The target was the phage major tail protein of the TP901-1 family.

Target sequence: MAEVKLPENKVAPEINYETEAFINVKPGQETADWASMAALTKNMAQTLNEVLYQANYYADKGWGSTEVTGAQMTLTVTGDVKTGDKAVEYLLSEEVMFGFGEKRKTHLKLQKGNKVIIWPVTLANITPAYGDSNQPNALTVTIHGNGAPSVSTAV

Starting minibinder sequence: SEEERELVRESDMLVDLLREIFANEAKALGLSDEEWELRVIRFVAASSPELAPAAERRERRLAQ

The two are predicted to dock like this:
């Protein structure tokens, strides 16, 4: 008799635990100001997504077509609000929380050992959560990669 | 050329690093090491026009 396999809960995979994540809290300046996301982060779920385009072509006589037109990294970060945390202060700042366009663009650094990826990113769905108080005690943010990352070796 | 060699090195480093950082996605999808490598190669090719030729060259070597 085959072993019965229970359905798995649909949980997005997390990035490798040895990976350090940093957010640039001064995206408009020539030199980045990297704030560690380690203290903020309880969970960092990720997907490397294909960007799809679906269209009907007249040569297909009304049948749909799907093309891969690009790729996008997406990270969903869930964590606690901690007073004085530089990354939290940036993410919950008035300029970022209520900003549009360029105000929601910055850079993400992912580092594993001496290897570094820097990704231009868009911050979306910045959602503070409130327990029994008027002050937020948790947050969720979605980070979308904008095009290609850079890769280098740290000195 | 030297420029072409540098792009190959950059593409290979990016592919290998993404495979490591995002390895838990492979486990969640039930992918073999080869299937995961191919998926990451295709991600790099789709995300970076500059690195796409190098990534596609790596894809062809993997198929051999």
């Amino acid at each position: 008799m085959a072993e019965v396999k229970l359905p798995e809960n649909k949980v997005a995979p997390e990035i490798n635990y040895e990976t350090e994540a940093f957010i640039n809290v001064k995206p408009g300046q020539e030199t980045a100001d990297w704030a560690s996301m380690a203290a903020l982060t309880k969970n960092m779920a990720q997907t490397l997504n294909e960007v799809l385009y679906q269209a009907n072509y007249y040569a297909d006589k009304g049948w749909g077509s799907t093309e891969v037109t690009g790729a996008q990294m997406t990270l969903t970060v869930t964590g606690d609000v901690k007073t004085g945390d530089k990354a939290v202060e940036y993410l919950l700042s008035e300029e970022v929380m209520f900003g549009f366009g360029e105000k929601r663009k910055t850079h993400l650094k992912l580092q594993k050992g001496n290897k570094v990826i820097i990704w231009p990113v868009t911050l979306a769905n910045i959602t503070p959560a409130y327990g029994d108080s008027n002050q937020p005690n948790a947050l969720t943010v979605t980070i979308h990669g904008n095009g290609a990352p850079s890769v280098s070796t740290a000195v | 050329s030297e420029e072409e060699r540098e792009l190959v090195r950059e593409s290979d480093m990016l592919v290998d690093l993404l495979r490591e950082i995002f390895a838990n996605e492979a486990k969640a999808l039930g992918l073999s090491d080869e299937e995961w490598e191919l998926r990451v190669i295709r991600f790099v090719a789709a995300s970076s026009p500059e690195l796409a030729p190098a990534a596609e060259r790596r894809e062809r070597r993997l198929a051999q």

All structures and outcomes here were computed from models of the interface, not measured.

The first variant was I21D. In the binder's first helix, I21 lay against target T19, L110 and K112 and shared a backbone hydrogen bond with N16. Scored the I21D variant; predicted to be strongly detrimental. D21 hydrogen-bonded to target T19 and Q46 but gave up N16, L110 and K112, and binder E20 stopped resting on K112. A short, charged side chain probably suited this partly nonpolar patch poorly.

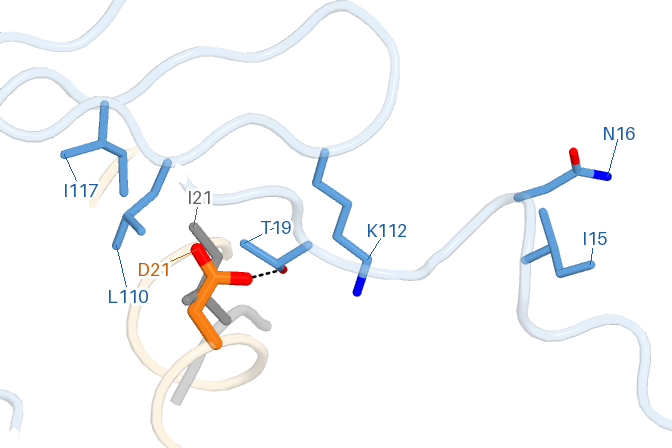
I21D near target N16, T19, L110 and K112, with the old side chain gray, the new one orange and target residues blue. Here and below, any dashes link polar atoms that lie close in one sampled model; the discussion ignores those that don't recur across predictions.

Next came E25W. Binder E25 touched target P13 and T47 and hydrogen-bonded to the L48 backbone. When introduced into this binder, E25W impaired predicted binding. W25 reached target E14 and Q46, bonding to the backbone of Q46 instead of L48. Binder F22 lost target L48 and W119, and binder A46 lost G70, suggesting that the bulky ring unsettled the surrounding fit.

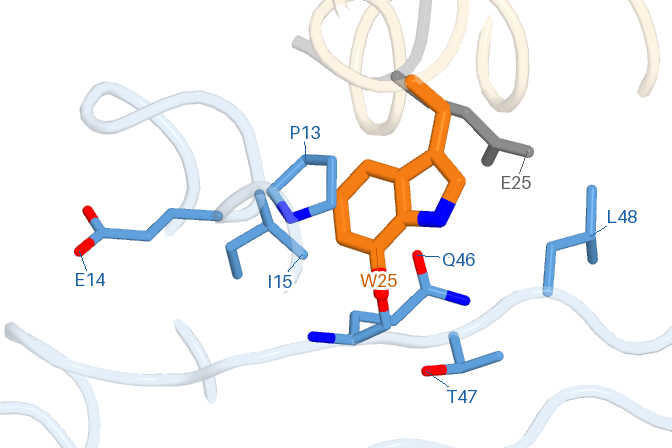
E25W with target P13, E14, Q46, T47 and L48.

L14V/W36L changed both helices. Binder L14 sat against target I117, P149 and V151, while W36 only grazed L48. The pair, applied to this binder, yielded a far looser predicted binder. The variant could not be placed reliably on the target. Valine may have been too short for the hydrophobic patch, although the two changes were not separated.

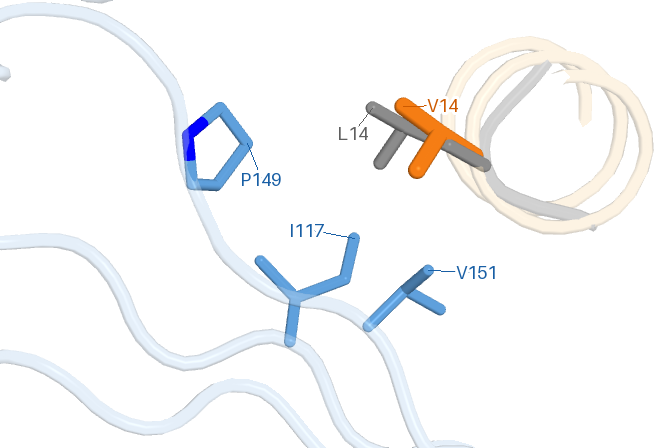
L14V with target I117, P149 and V151, the variant laid onto the earlier design's pose.

In M13Y/F22L, the binder's original M13 touched target K115 and V151, and F22 nestled among I15, Q46, L48, M73, L110 and W119. Scored this variant; the computed effect was strongly detrimental. No dependable binding arrangement emerged. Removing an aromatic ring from so enclosed a site was a plausible cause, but Y13 could also have contributed.

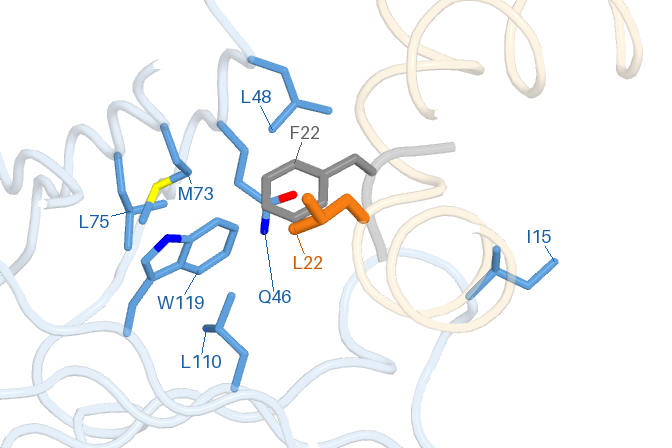
F22L among target I15, Q46, L48, M73, L110 and W119.

N24D/E25Q altered binder neighbours that hydrogen-bonded to the target backbone, N24 at E14 and E25 at L48. When introduced together, the changes had little effect on predicted binding. D24 held no lasting contact and binder I21 lost target K112, but Q25 kept T47 and the L48 bond. That bond apparently needed a suitable polar group more than a negative charge.

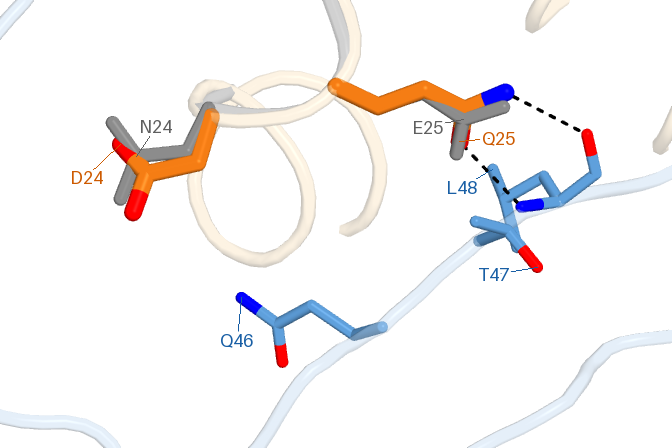
N24D/E25Q with target Q46, T47 and L48, the old binder laid onto the new pose.

N24G removed the binder side chain that bonded to the backbone of target E14. Applied alone, it yielded a binder predicted to be about equivalent to the running best. G24 merely brushed target P13, E14 and Q46, so the hydrogen bond seemed dispensable.

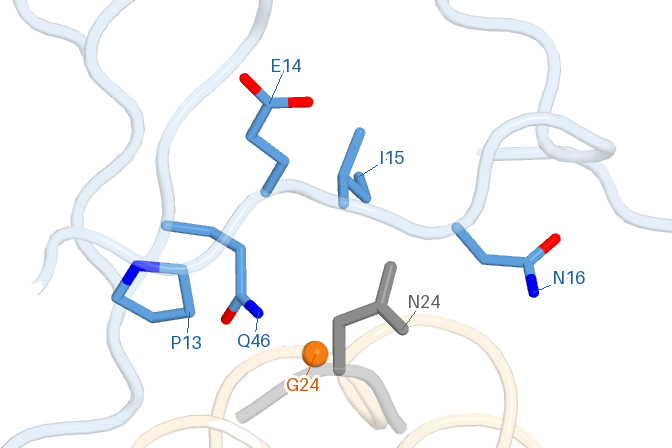
N24G beside target P13, E14 and Q46.

L17M/E25M replaced binder L17, which rested on target K115 and I117, and E25, with its bond to target L48. Scored the double variant; detrimental in the prediction. M17 kept its partners and added target V116, while M25 touched P13, T47 and L48 without the hydrogen bond. Losing that bond would fit both E25W and the tolerated glutamine, though a cost from M17 was not excluded.

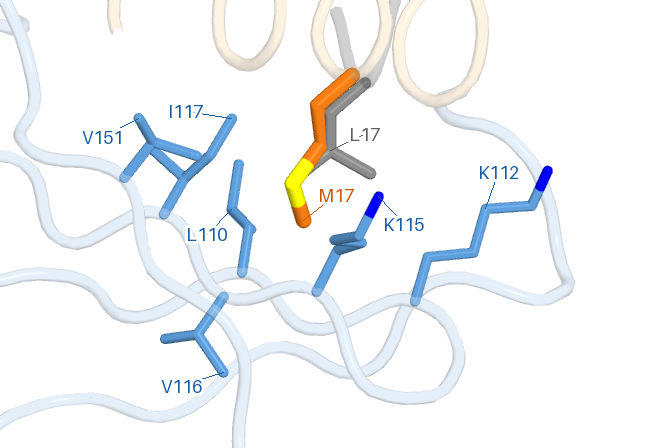
L17M with target K115, V116 and I117.

N24F/F43W followed. Binder N24 bonded to target E14, and F43, in the second helix, lay against L48, A71, Q72, M73 and W119. When introduced into this binder, the pair weakened modelled binding. F24 touched target E14 and I15, and W43 kept the old partners while bonding to the N49 backbone. Binder E10 gained target V151, and I21 lost K112. These contacts did not readily explain the decline.

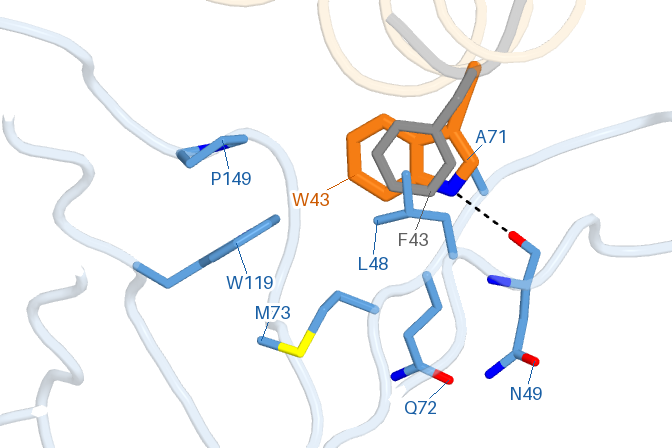
F43W among target L48, N49, A71, Q72, M73 and W119.

D16E lengthened a first-helix residue that had no stable contact with the target. The change yielded a binder computed to be on a par with the running best. E16 also stayed clear, and new contacts from binder E10 to target V151 and from L17 to V116 brought no evident benefit.

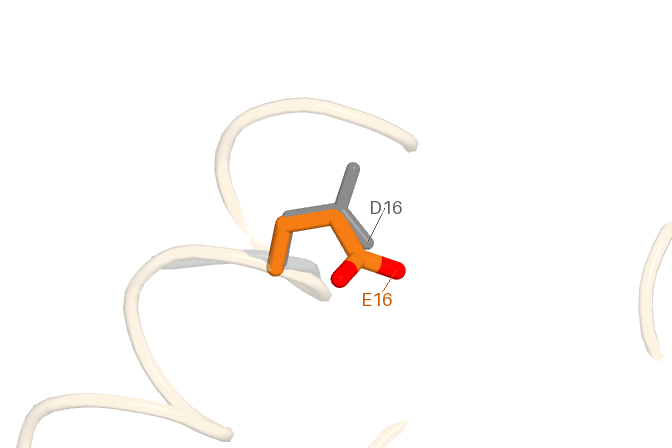
D16E, with no target residue near enough to draw.

F43M replaced the binder ring that met target L48, A71, Q72, M73 and W119. Scored the F43M variant; predicted to be detrimental. M43 touched target L48, E50 and A71 but lost the rest, and binder I21 lost K112. Binder R39 gained a salt bridge to target E50, and S47 a bond to the A71 backbone. Evidently these could not replace the ring's broad packing.

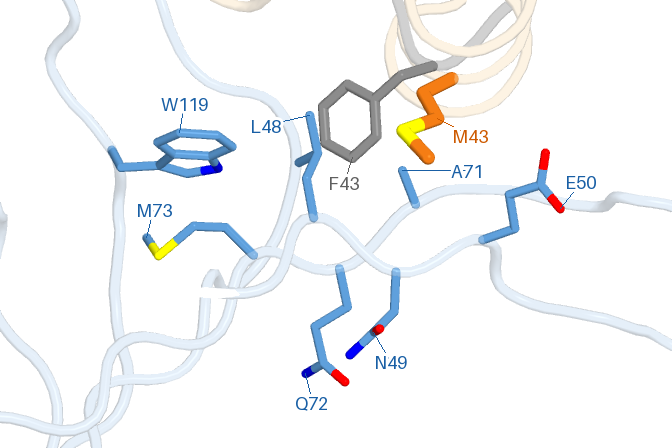
F43M with target L48, E50, A71, Q72, M73 and W119.

N24K put a positive charge where the binder had bonded to target E14. When introduced, it left predicted binding essentially unchanged. K24 only skimmed target Q46. Nearby, binder I21 lost N16 and K112 and A28 lost P13, while binder E10, L17 and F22 gained V151, K112 and T47, respectively. The shifts may have cancelled out, and the starting design remained the running best.

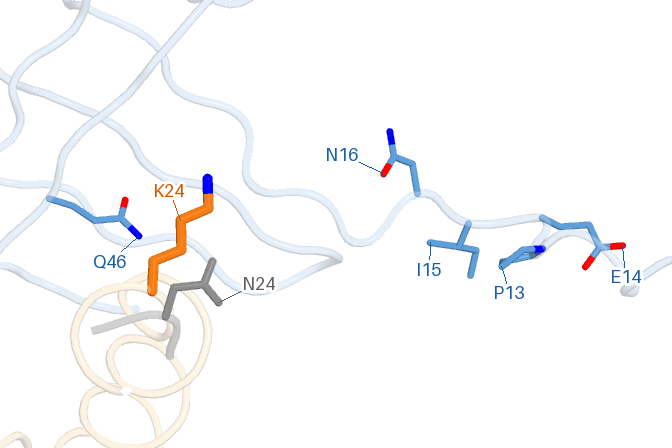
N24K near target P13, E14, N16 and Q46.

S47V changed a second-helix serine that lightly brushed target A71, G147 and A148. Applied to this binder, S47V yielded a tighter predicted binder and became the running best. V47 settled against target G147 and P149, although binder A46 lost G70. The branched nonpolar side chain probably covered this uncharged loop better than a hydroxyl could.

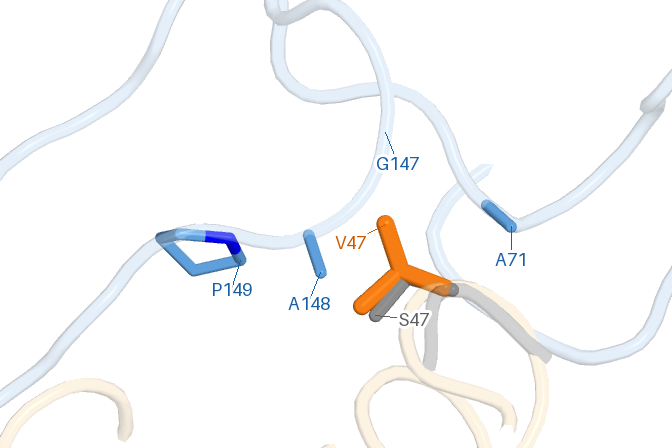
S47V with target A71, G147, A148 and P149.

E20L/F43Y was made on the S47V background. Binder E20 formed a salt bridge with target K112, and F43 touched A71, Q72, M73 and W119. Scored this variant; computed to be detrimental. L20 still touched K112 but could not pair with its charge, and Y43 hydrogen-bonded to W119 instead of packing against it. Binder R39 gained a bond to the target L48 backbone and V47 gained A148, while M13 lost S152. Either the missing salt bridge or a hydroxyl in a largely nonpolar site could have been responsible.

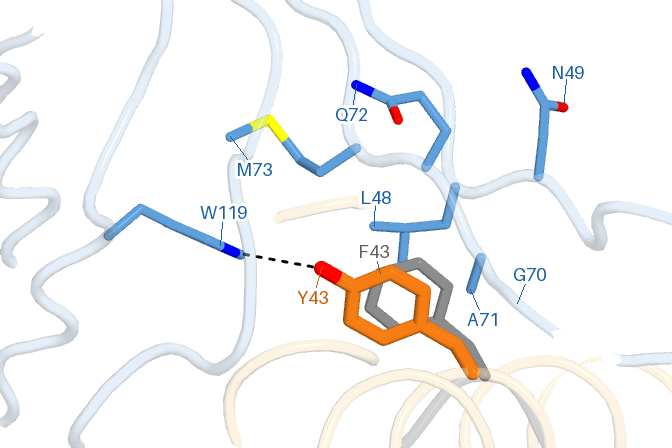
F43Y among target L48, A71, Q72, M73 and W119.

R19M removed a first-helix charge that had no persistent target partner. When introduced into the running best, it had no appreciable effect on modelled binding. M19 found no partner either, which probably explained the indifference.

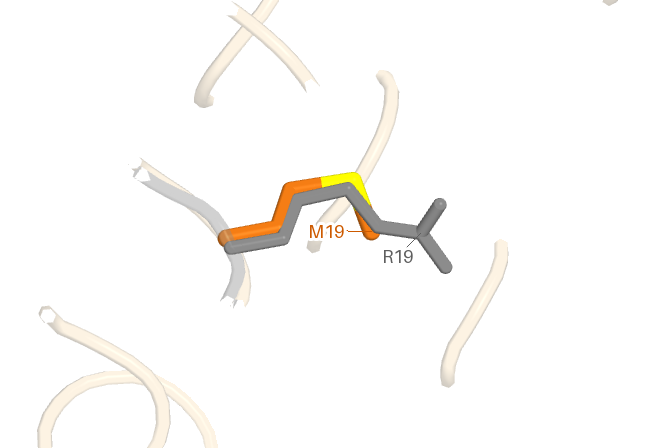
R19M, with no target residue within drawing range.

In E10Q/A46K, the binder's original E10 touched target V151, and A46 grazed A71. The pair, applied to this binder, yielded a tighter binder in the prediction and was carried forward with S47V. Q10 kept V151, and K46 now rested against A71. The longer lysine may have improved packing, or the less negative overall charge may have helped, but neither change was tested alone.

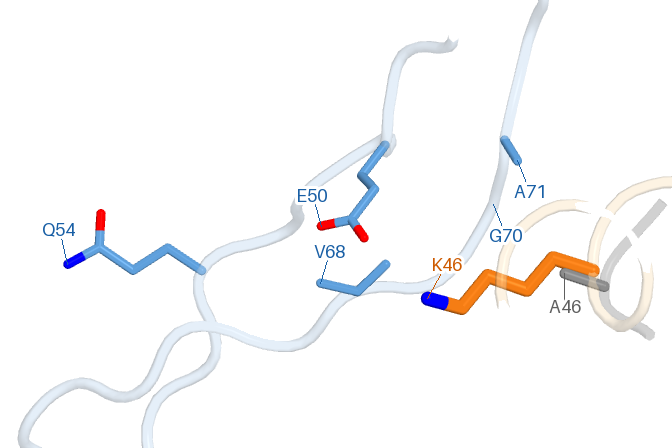
A46K near target E50, Q54, V68, G70 and A71.

L14I/R39E changed binder L14, which lay on target I117, P149 and V151, and R39, which just reached L48. Scored the variant; predicted to be strongly detrimental. I14 kept only V151, and E39 had no lasting contact. Binder V47 traded target P149 for A71, and I21 gained L110. As in the L14V pair, a beta-branched residue may have fitted poorly, though repulsion between E39 and target E50 was also possible.

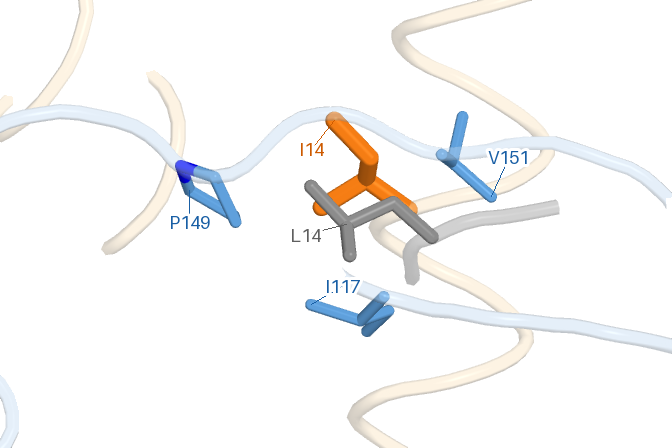
L14I with target I117, P149 and V151.

K27R exchanged basic residues at a binder position without a steady hold on the target. When introduced, it left predicted binding about the same. R27 made no stable contact either, so the swap presumably had little to act on.

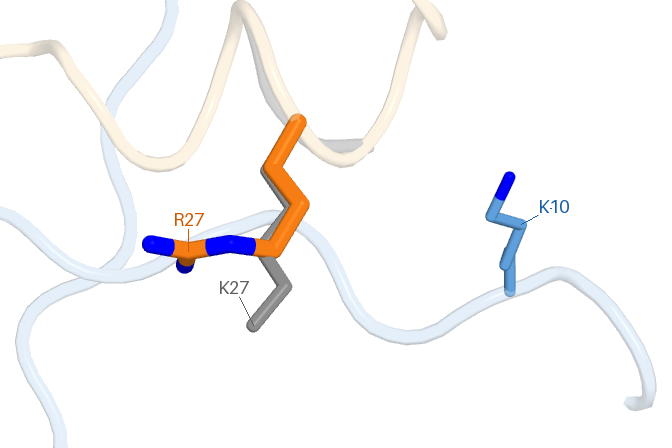
K27R near target K10.

E34R reversed the charge of a second-helix residue that stood clear of the target. Applied to this binder, it yielded a design predicted to roughly match the running best. R34 remained away from the interface, probably too far for its charge to matter.

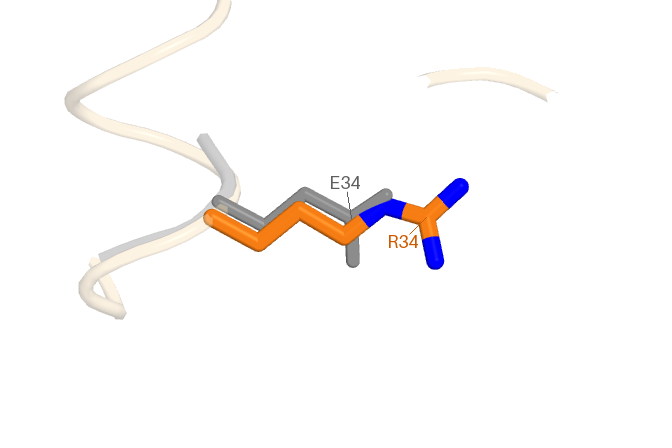
E34R, with no target residue close enough to show.

The overall best design was E10Q/A46K/S47V, which had a confidently modelled interface and was predicted to bind better than the start.

Final sequence: SEEERELVRQSDMLVDLLREIFANEAKALGLSDEEWELRVIRFVAKVSPELAPAAERRERRLAQ

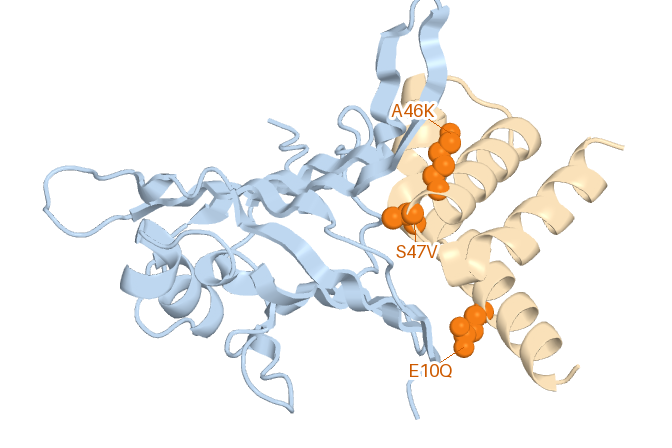
The whole final complex, with the target pale blue, the binder pale orange and the changed side chains Q10, K46 and V47 as orange spheres.

The predictions favored a hydrophobic face on the binder's first helix, with M13, L14, L17 and L18 covering the target surface around K115, I117, W119 and V151. They favored keeping binder I21 beside target T19, F22 by L48, M73 and L110, and F43 across A71, Q72, M73 and W119. Binder position 25 did best with glutamate or glutamine bonding to the target L48 backbone, and the best design kept E20 paired with target K112. The predicted gains came from a small nonpolar valine at binder position 47, against target P149, and from Q10 and K46 together.

Aspartate at binder position 21, tryptophan at 25 and methionine at 43 were each disfavored alone. Beta-branched residues at 14, leucine at 20 or 22, methionine at 25 and larger rings at 43 also looked worth avoiding, though only on the evidence of paired changes. Binder positions 16, 19, 24, 27 and 34 tolerated the single changes tried but offered no predicted gain.